# Tuning an antibody Fv against a DUF6916 protein

An asparagine on one of the target's strands offers hydrogen bonds through both its side chain and its backbone, and the starting antibody gathers light-chain loops around it. The target is a DUF6916 domain-containing protein from Acidobacteriota, possibly just one domain of it. All structures and binding outcomes here are computed and would need testing at the bench.

Target sequence: MPAPLTEEEFSKHQGTKFHARLDAYETDLDLTEVKGYSAGASEQSGMERFSVFFSGPGEPFLPQGIYQMSHERMGEFELFLVPIAGDEKAFRYEAVFNYFKSEPPAVAGGQVE

Starting Fv: VH: EVKLEESGGGLVQPGGSMKLSCVASRFPFSLYDMNWVRQSPEKGLEWVAQIEPELGGYATHYAESVKGRFTISRDDSKSSVYLQMNNLRAEDTGIYYCTGLDFYNWGQGTLVTVSA VL: DIVMTQAAPSVPVTPGESVSISCRSSKSVRYLYHNDFLYWFLQRPGQSPQLLIYRAFPRNSGVPDRFSGSGSGTAFTLRISRVEAEDVGVYYCMQAAQNPFTFGAGTKLELK

Computed backbone of the complex, before any changes:
């Protein structure tokens, strides 16, 4: 059963490894932070807004793009990752989520947009 | 602090050419898309061109209004992006900004005036 | 091309009030099911545009928490609580979901 891509679900897996792959770009990333923004009127309208942050090695660097992600518990899913900071020792990446809670993104395809 | 600094603007006659430069500091320049955006009173802010990093094959993209006349390029060893502007027209007048890192950073702008 | 519409060309405001600035796109600016490529900029007189909000709601570094973004798909709002004198300027939305990237015409925030 694929896991839902929610703030709560990602939070359960902080400190664990996610494998990211796009063509020849491939590395393990550590989920280091889940940051929520779902408050006030947006919360009342049923929207989920959060960011997840990953740390990866200084090499290989992952350019901005759509990565096939895999995780022992969350399964496989696609994420748009953006490198937001880094140096020769480590890079930090962000994925931003903005969706209606009634229509959460699914790990496997075939769901409503 | 990341800094982007544009240069090369000035007065030019219609049909003329000009090359703009943008230099980045404190920025892993080679990793990111770089863009030129211009601003004029008549059209407001207008995206002009983008160049992808080496990992994106240095692919270039242009607004329709400038295709065939403008060429964006980069030199990662100098942390620089360039805009070669040919066959300039009055409607190309404006302040040209260099911007990158998912639009987090903008330079101060360089003024291009196309006037007879 | 995606047309970005900011219906209000200006908004007068008294310091301390809260205001909202709207932006609509002619097509969805959603990118890969979980992103909206919608950006908010402030341009103060004589300055270059400054990024306030990226991808619909996160604040750029150094932006006060009285600025907030919301919305999804084709309709977006920038809210400014407790407006201060330094907030004067023109606010632009932009989409980067599809080339060509396009901007709204701007909404000028003016103090009364």
């Amino acid at each position: 059963m694929p896991a839902p891509l929610t703030e709560e679900e990602f939070s359960k897996h902080q400190g664990t490894k996610f494998h990211a792959r796009l063509d020849a770009y491939e590395t393990d990333l550590d989920l280091t932070e889940v940051k929520g923004y779902s408050a006030g009127a947006s919360e009342q309208s049923g929207m989920e807004r959060f960011s997840v942050f990953f740390s990866g090695p200084g090499e290989p660097f992952l350019p901005q793009g759509i990565y096939q992600m895999s995780h022992e518990r969350m399964g496989e899913f696609e994420l748009f990752l953006v490198p937001i900071a880094g140096d020769e020792k480590a890079f930090r990446y962000e994925a931003v989520f903005n969706y209606f809670k009634s229509e959460p993104p699914a790990v496997a395809g075939g769901q409503v947009e | 602090e990341v800094k982007l600094e544009e240069s090369g603007g000035g007065l030019v006659q219609p049909g003329g050419s000009m090359k703009l430069s943008c230099v980045a500091s404190r920025f892993p320049f080679s990793l990111y898309d770089m863009n030129w955006v211009r601003q004029s009173p008549e059209k407001g802010l207008e995206w002009v061109a983008q160049i992808e990093p080496e990992l994106g094959g240095y692919a270039t993209h242009y607004a329709e209004s400038v295709k065939g006349r403008f060429t964006i390029s980069r030199d990662d060893s100098k942390s620089s992006v360039y805009l070669q502007m040919n066959n300039l027209r009055a409607e190309d007048t404006g302040i040209y900004y260099c911007t990158g890192l998912d639009f987090y950073n903008w330079g101060q702008g360089t003024l291009v005036t196309v006037s007879a | 091309d995606i047309v970005m519409t900011q219906a209000a060309p200006s908004v007068p405001v008294t310091p301390g009030e809260s205001v909202s600035i709207s932006c609509r796109s002619s097509k969805s600016v959603r990118y890969l099911y979980h992103n909206d490529f919608l950006y908010w900029f402030l341009q103060r007189p004589g300055q270059s545009p400054q990024l306030l909000i990226y991808r619909a709601f996160p604040r750029n570094s150094g932006v006060p928490d009285r600025f907030s973004g919301s919305g999804s798909g084709t309709a977006f709002t920038l809210r400014i609580s407790r407006v201060e004198a330094e907030d004067v300027g023109v606010y632009y939305c932009m989409q980067a979901a599809q080339n060509p990237f396009t901007f709204g015409a701007g909404t000028k925030l003016e103090l009364k």

HC and LC mark the antibody's heavy and light chains, numbered sequentially rather than by an antibody scheme. Each trial is compared with the template, the best design so far.

The asparagine is target Asn98. Nearby, CDR-L1 lies along target Glu78, Leu79 and Phe80, while CDR-L2 covers target Val96 and Arg49. The heavy chain reaches target Phe61, Pro83 and Phe91.

## 1. LC F37L

LC F37L makes the Fv more likely to bind, by the model. In CDR-L1, Phe37 rests against target Phe80, whereas the smaller leucine only grazes it. LC Asn35 also eases away from Phe80, and HC Leu55 from target Phe61. These losses do not explain the gain. Leu37 joins the template.

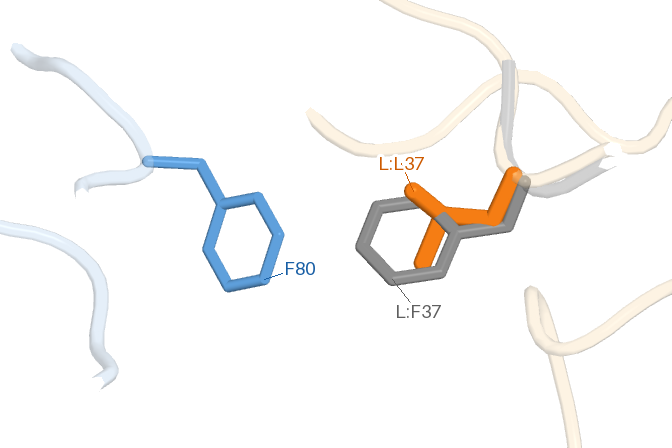
LC F37L beside target Phe80, with the old side chain gray, the new one orange and target residues blue. In every panel, a dashed line is a polar contact in that particular model; some don't hold up in repeat predictions, and the text doesn't count them.

## 2. LC L32R

With LC L32R, predicted binding becomes far less likely. This CDR-L1 leucine nestles among target Ile66, Glu78, Leu79 and Phe80, and the variant has no reliable placement. Arginine probably brings too much length and charge to a mostly greasy patch, even with a glutamate nearby.

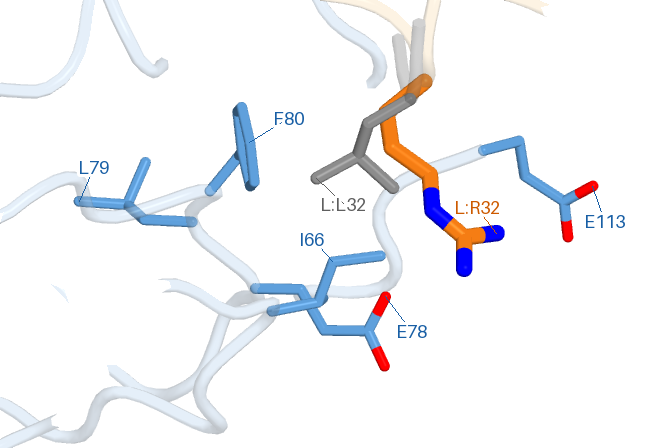
LC L32R with target Ile66, Glu78, Leu79 and Phe80.

## 3. LC R30S

The model rates LC R30S much less likely to bind. Arg30, in CDR-L1, hydrogen-bonds to the backbone of target Asn98. With serine, no convincing complex emerges, perhaps because the short side chain cannot span that gap.

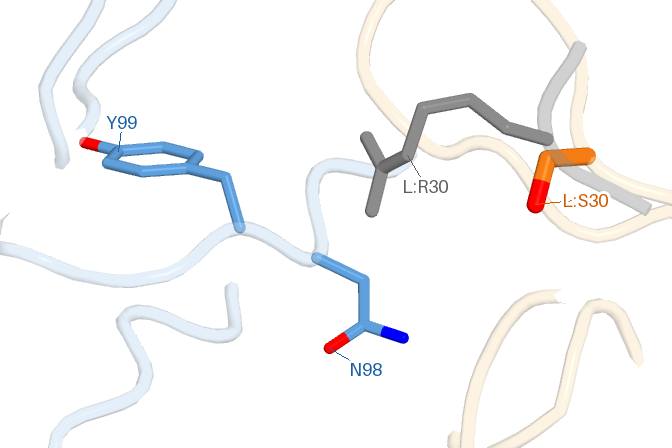
LC R30S near target Asn98 and Tyr99.

## 4. LC L32Q

LC L32Q sharply lowers the modelled likelihood of binding, and the Fv's position becomes uncertain. Glutamine is neutral, so arginine's charge is unlikely to be the whole story at this position. Both results suggest that the patch around target Ile66 and Phe80 prefers a nonpolar partner.

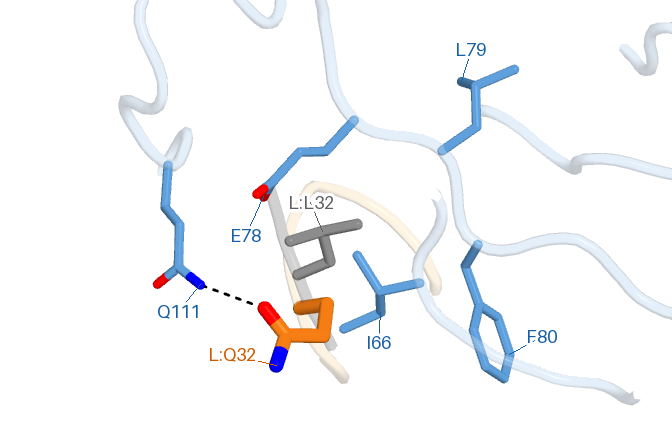
LC L32Q with target Ile66, Glu78, Leu79 and Phe80.

## 5. HC Y32F + LC Y33G

Together, HC Y32F + LC Y33G leave the Fv far less likely to bind in the model. In CDR-H1, phenylalanine still meets target Pro83 and adds Phe61, but lacks tyrosine's hydrogen bond to the Pro83 backbone.

In CDR-L1, Tyr33 contacts target Leu5, Glu78 and Pro105 and bonds to the Glu78 backbone; glycine merely brushes target Tyr99. Neighbouring LC His34 trades target Leu79 and Phe80 for Pro105. A loosened loop is plausible, though neither mutation is isolated.

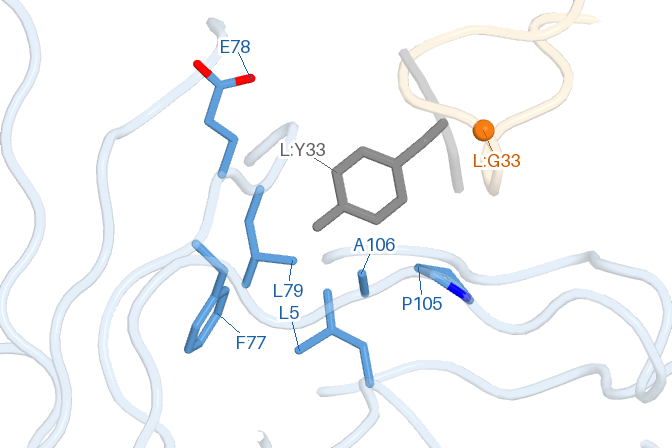
LC Y33G with target Leu5, Glu78, Leu79 and Pro105.

## 6. LC R59Y

Binding is predicted to be much less likely after LC R59Y. Arg59, in CDR-L2, has no lasting target contact, yet the tyrosine variant cannot be placed with confidence. The contacts offer no explanation; an effect on loop shape or overall charge is possible.

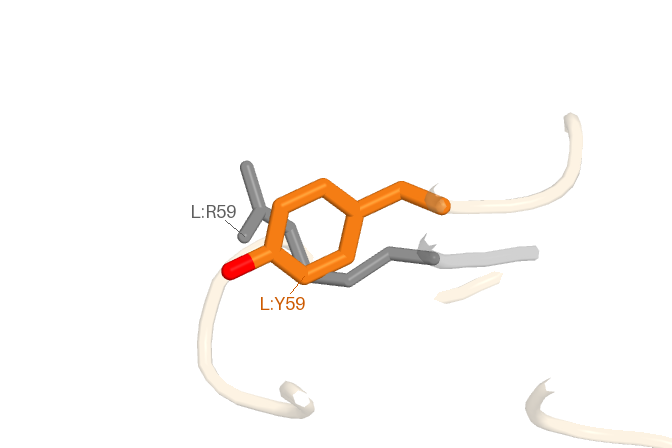
LC R59Y, with no target residue close enough to draw.

## 7. LC Y33W + LC P58L

LC Y33W + LC P58L is far less likely to bind, according to the model, and has no dependable pose. Tryptophan adds bulk and removes the hydroxyl where Tyr33 meets target Glu78. Leucine replaces a rigid CDR-L2 proline that lies against target Val96. Either change could disturb the fit.

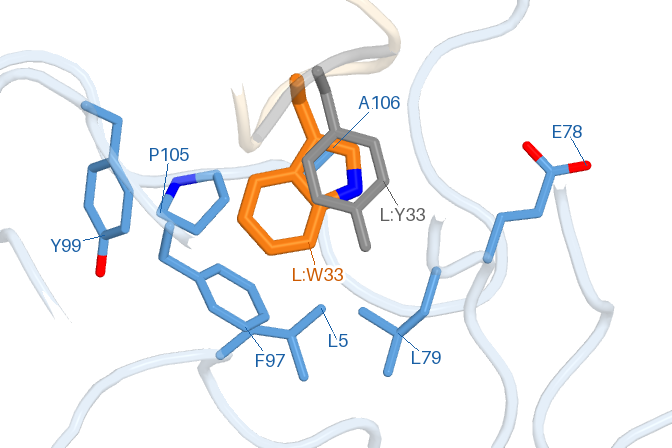
LC Y33W with target Leu5, Glu78, Tyr99 and Pro105.

## 8. HC D33Q

By the model, HC D33Q makes binding less likely. At this CDR-H1 position, aspartate and glutamine alike only skim target Gln64, while LC Pro58 gains contact with target Tyr37. These contacts do not account for the decline, and the template keeps Asp33.

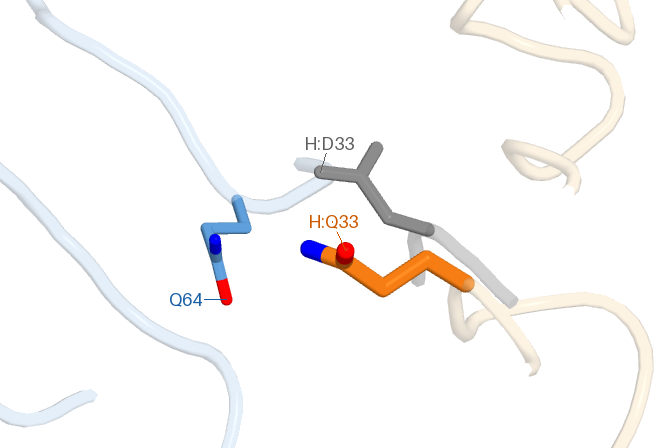
HC D33Q beside target Gln64.

## 9. LC N35V + LC F57L

The pair LC N35V + LC F57L raises the computed likelihood of binding. In CDR-L1, Asn35 only skirts target Phe80, Val96 and Asn98, but valine settles against Phe80 and Val96, a sensible nonpolar match.

In CDR-L2, leucine retains phenylalanine's contacts with target Tyr37, Arg49, Val96 and Asn98 while giving up Phe50 and Phe97. LC Pro58 also reaches target Tyr37. The credit cannot be divided, and both mutations enter the template.

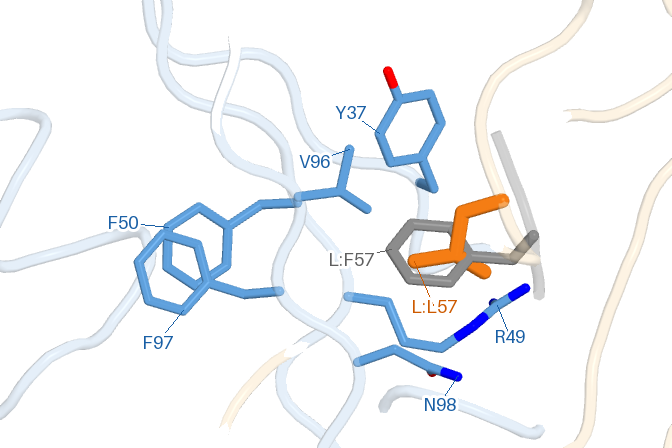
LC F57L with target Tyr37, Arg49, Phe50, Val96, Phe97 and Asn98.

## 10. LC R30S + LC V35P

LC R30S + LC V35P makes predicted binding far less likely, with no trustworthy complex. Proline constrains the backbone where Val35 meets target Phe80 and Val96. However, R30S, which removes the arginine bonded to target Asn98, does comparable harm alone on the earlier template, so proline's own effect is unknown.

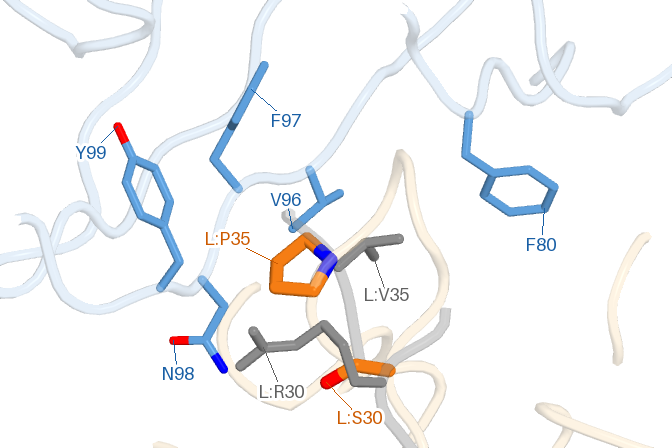
LC V35P + LC R30S laid onto the earlier design's pose, near target Phe80, Val96 and Asn98.

## 11. HC L31Y + LC H34V

The modelled chance of binding falls steeply with HC L31Y + LC H34V, and the pose is unresolved. Leu31, in CDR-H1, sits against target Phe61 and Phe91, where tyrosine may be too large.

His34, in CDR-L1, contacts target Leu79, Phe80 and Phe97, hydrogen-bonds to the backbones of Phe80 and Val96, and pairs its own backbone with that of Asn98. Valine's side chain cannot hydrogen-bond, making it a suspect, though HC Tyr31 may contribute.

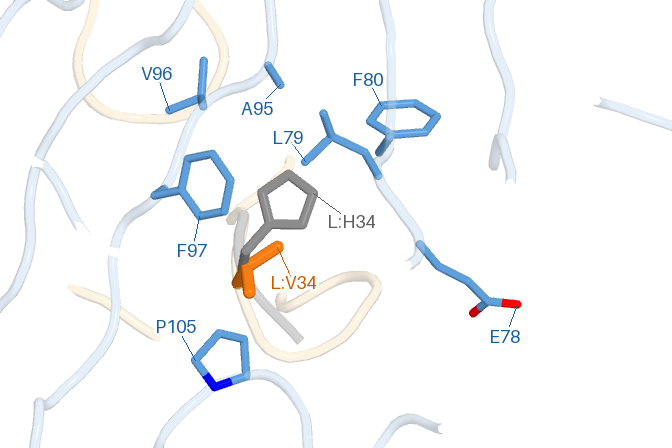
LC H34V with target Leu79, Phe80, Val96 and Phe97.

## 12. LC Y33I + LC H34I

For LC Y33I + LC H34I, the model finds binding much less likely and settles on no clear arrangement. Adjacent rings give way to branched hydrocarbons that cannot bond to the backbones of target Glu78, Phe80 and Val96. Hydrophobic bulk alone seems insufficient here, although the two effects are inseparable.

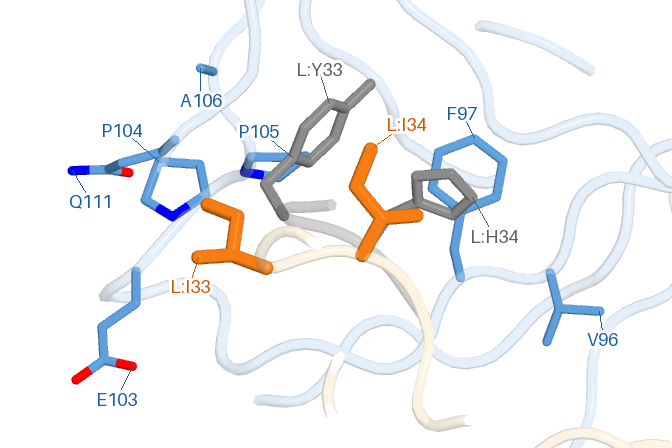
LC Y33I + LC H34I with target Val96, Phe97 and Pro105.

## 13. HC L101Q + LC R30K

An Fv carrying HC L101Q + LC R30K is more likely to bind, by the model. In CDR-H3, Leu101 makes no persistent target contact, while glutamine touches and hydrogen-bonds to target Gln64. LC Lys30 preserves the bond to the target Asn98 backbone, consistent with a need for a long, positive donor.

Elsewhere, HC Tyr32 gains target Phe61 and HC Leu55 loses target Pro63. The new glutamine bond may explain the gain, but is not tested alone. The template takes both mutations.

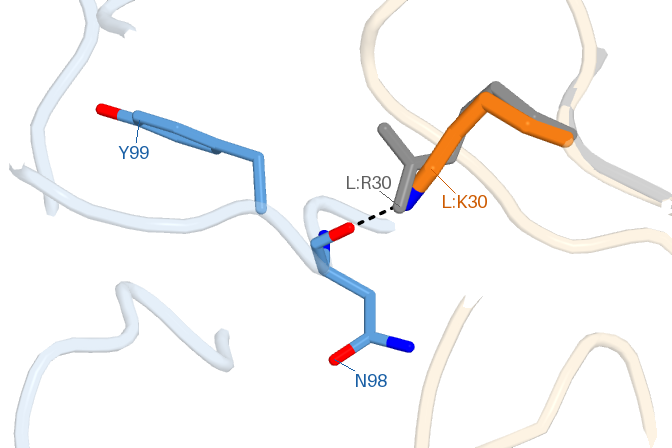
LC R30K near target Asn98 and Tyr99.

## 14. LC H34Y + LC L57F

LC H34Y + LC L57F comes out less likely to bind in the prediction. Tyr34 keeps the bonds to the target Phe80 and Asn98 backbones, swaps the Val96 bond for one to Glu78, and reaches Tyr99 and Pro105. Phe57 regains target Phe50 and Phe97.

Meanwhile, LC Tyr33 loses target Leu5 and its own Glu78 bond, and LC Val35 loses target Phe80. The larger ring at 34 may displace its neighbours, but the reversion at 57 could also matter.

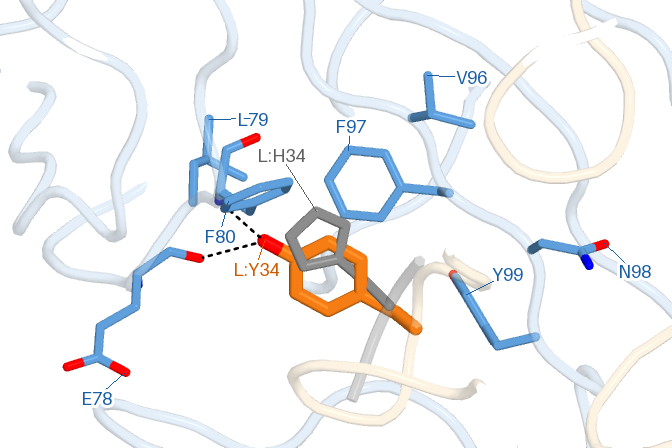
LC H34Y with target Glu78, Phe80, Val96, Asn98 and Tyr99.

## 15. LC L57Q

With LC L57Q, the model considers binding far less likely. Glutamine stays against target Tyr37, Arg49 and Asn98 and adds hydrogen bonds to the latter two, but loses Val96. LC Leu32 also leaves target Phe80, while a like-charge approach between LC Arg59 and target Lys35 disappears. The new bonds apparently cannot repay the lost nonpolar contact.

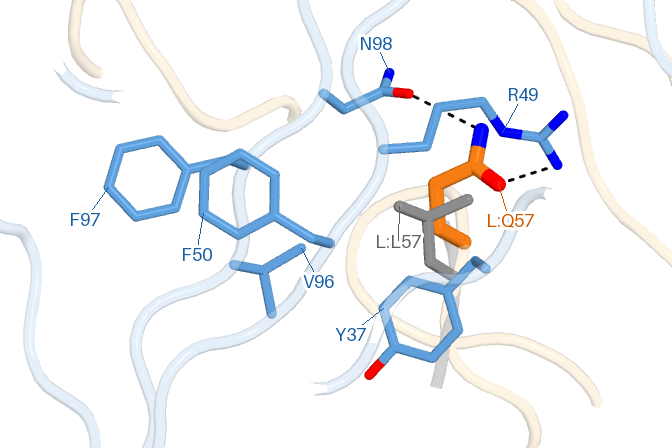
LC L57Q with target Tyr37, Arg49, Val96 and Asn98.

## The resulting design

The best design comes from trial 13 and carries HC L101Q + LC R30K + LC N35V + LC F37L + LC F57L. Its interface is confidently modelled, and it is predicted to be far more likely to bind than the starting Fv.

Final Fv: VH: EVKLEESGGGLVQPGGSMKLSCVASRFPFSLYDMNWVRQSPEKGLEWVAQIEPELGGYATHYAESVKGRFTISRDDSKSSVYLQMNNLRAEDTGIYYCTGQDFYNWGQGTLVTVSA VL: DIVMTQAAPSVPVTPGESVSISCRSSKSVKYLYHVDLLYWFLQRPGQSPQLLIYRALPRNSGVPDRFSGSGSGTAFTLRISRVEAEDVGVYYCMQAAQNPFTFGAGTKLELK

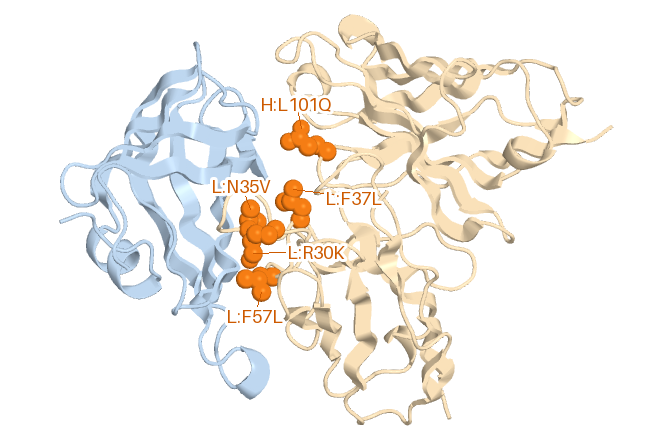
The final complex, with the target pale blue, the binder pale orange and side chains that differ from the start as orange spheres.

## What this target wants

The predictions favor a CDR-L1 that combines nonpolar packing with hydrogen bonds to the target's backbone. That means lysine or arginine at LC 30 for target Asn98, and leucine at LC 32 for target Ile66 and Phe80. LC Tyr33 and His34 supply rings that also bond to the backbone, though both are only varied in combinations.

Around target Phe80 and Val96, the favored side chains are modest and hydrophobic: LC Val35, Leu37 and Leu57. On the heavy chain, Leu31, Tyr32 and Leu55 cover target Phe61, and Gln101 gives target Gln64 a polar partner.

The model disfavors serine at LC 30, polar replacements at LC 32 or 57, and paired mutations that remove LC Tyr33 or His34. LC Arg59 and HC Asp33 also fare better than the substitutions tried, so little direct contact does not make a position safe to change.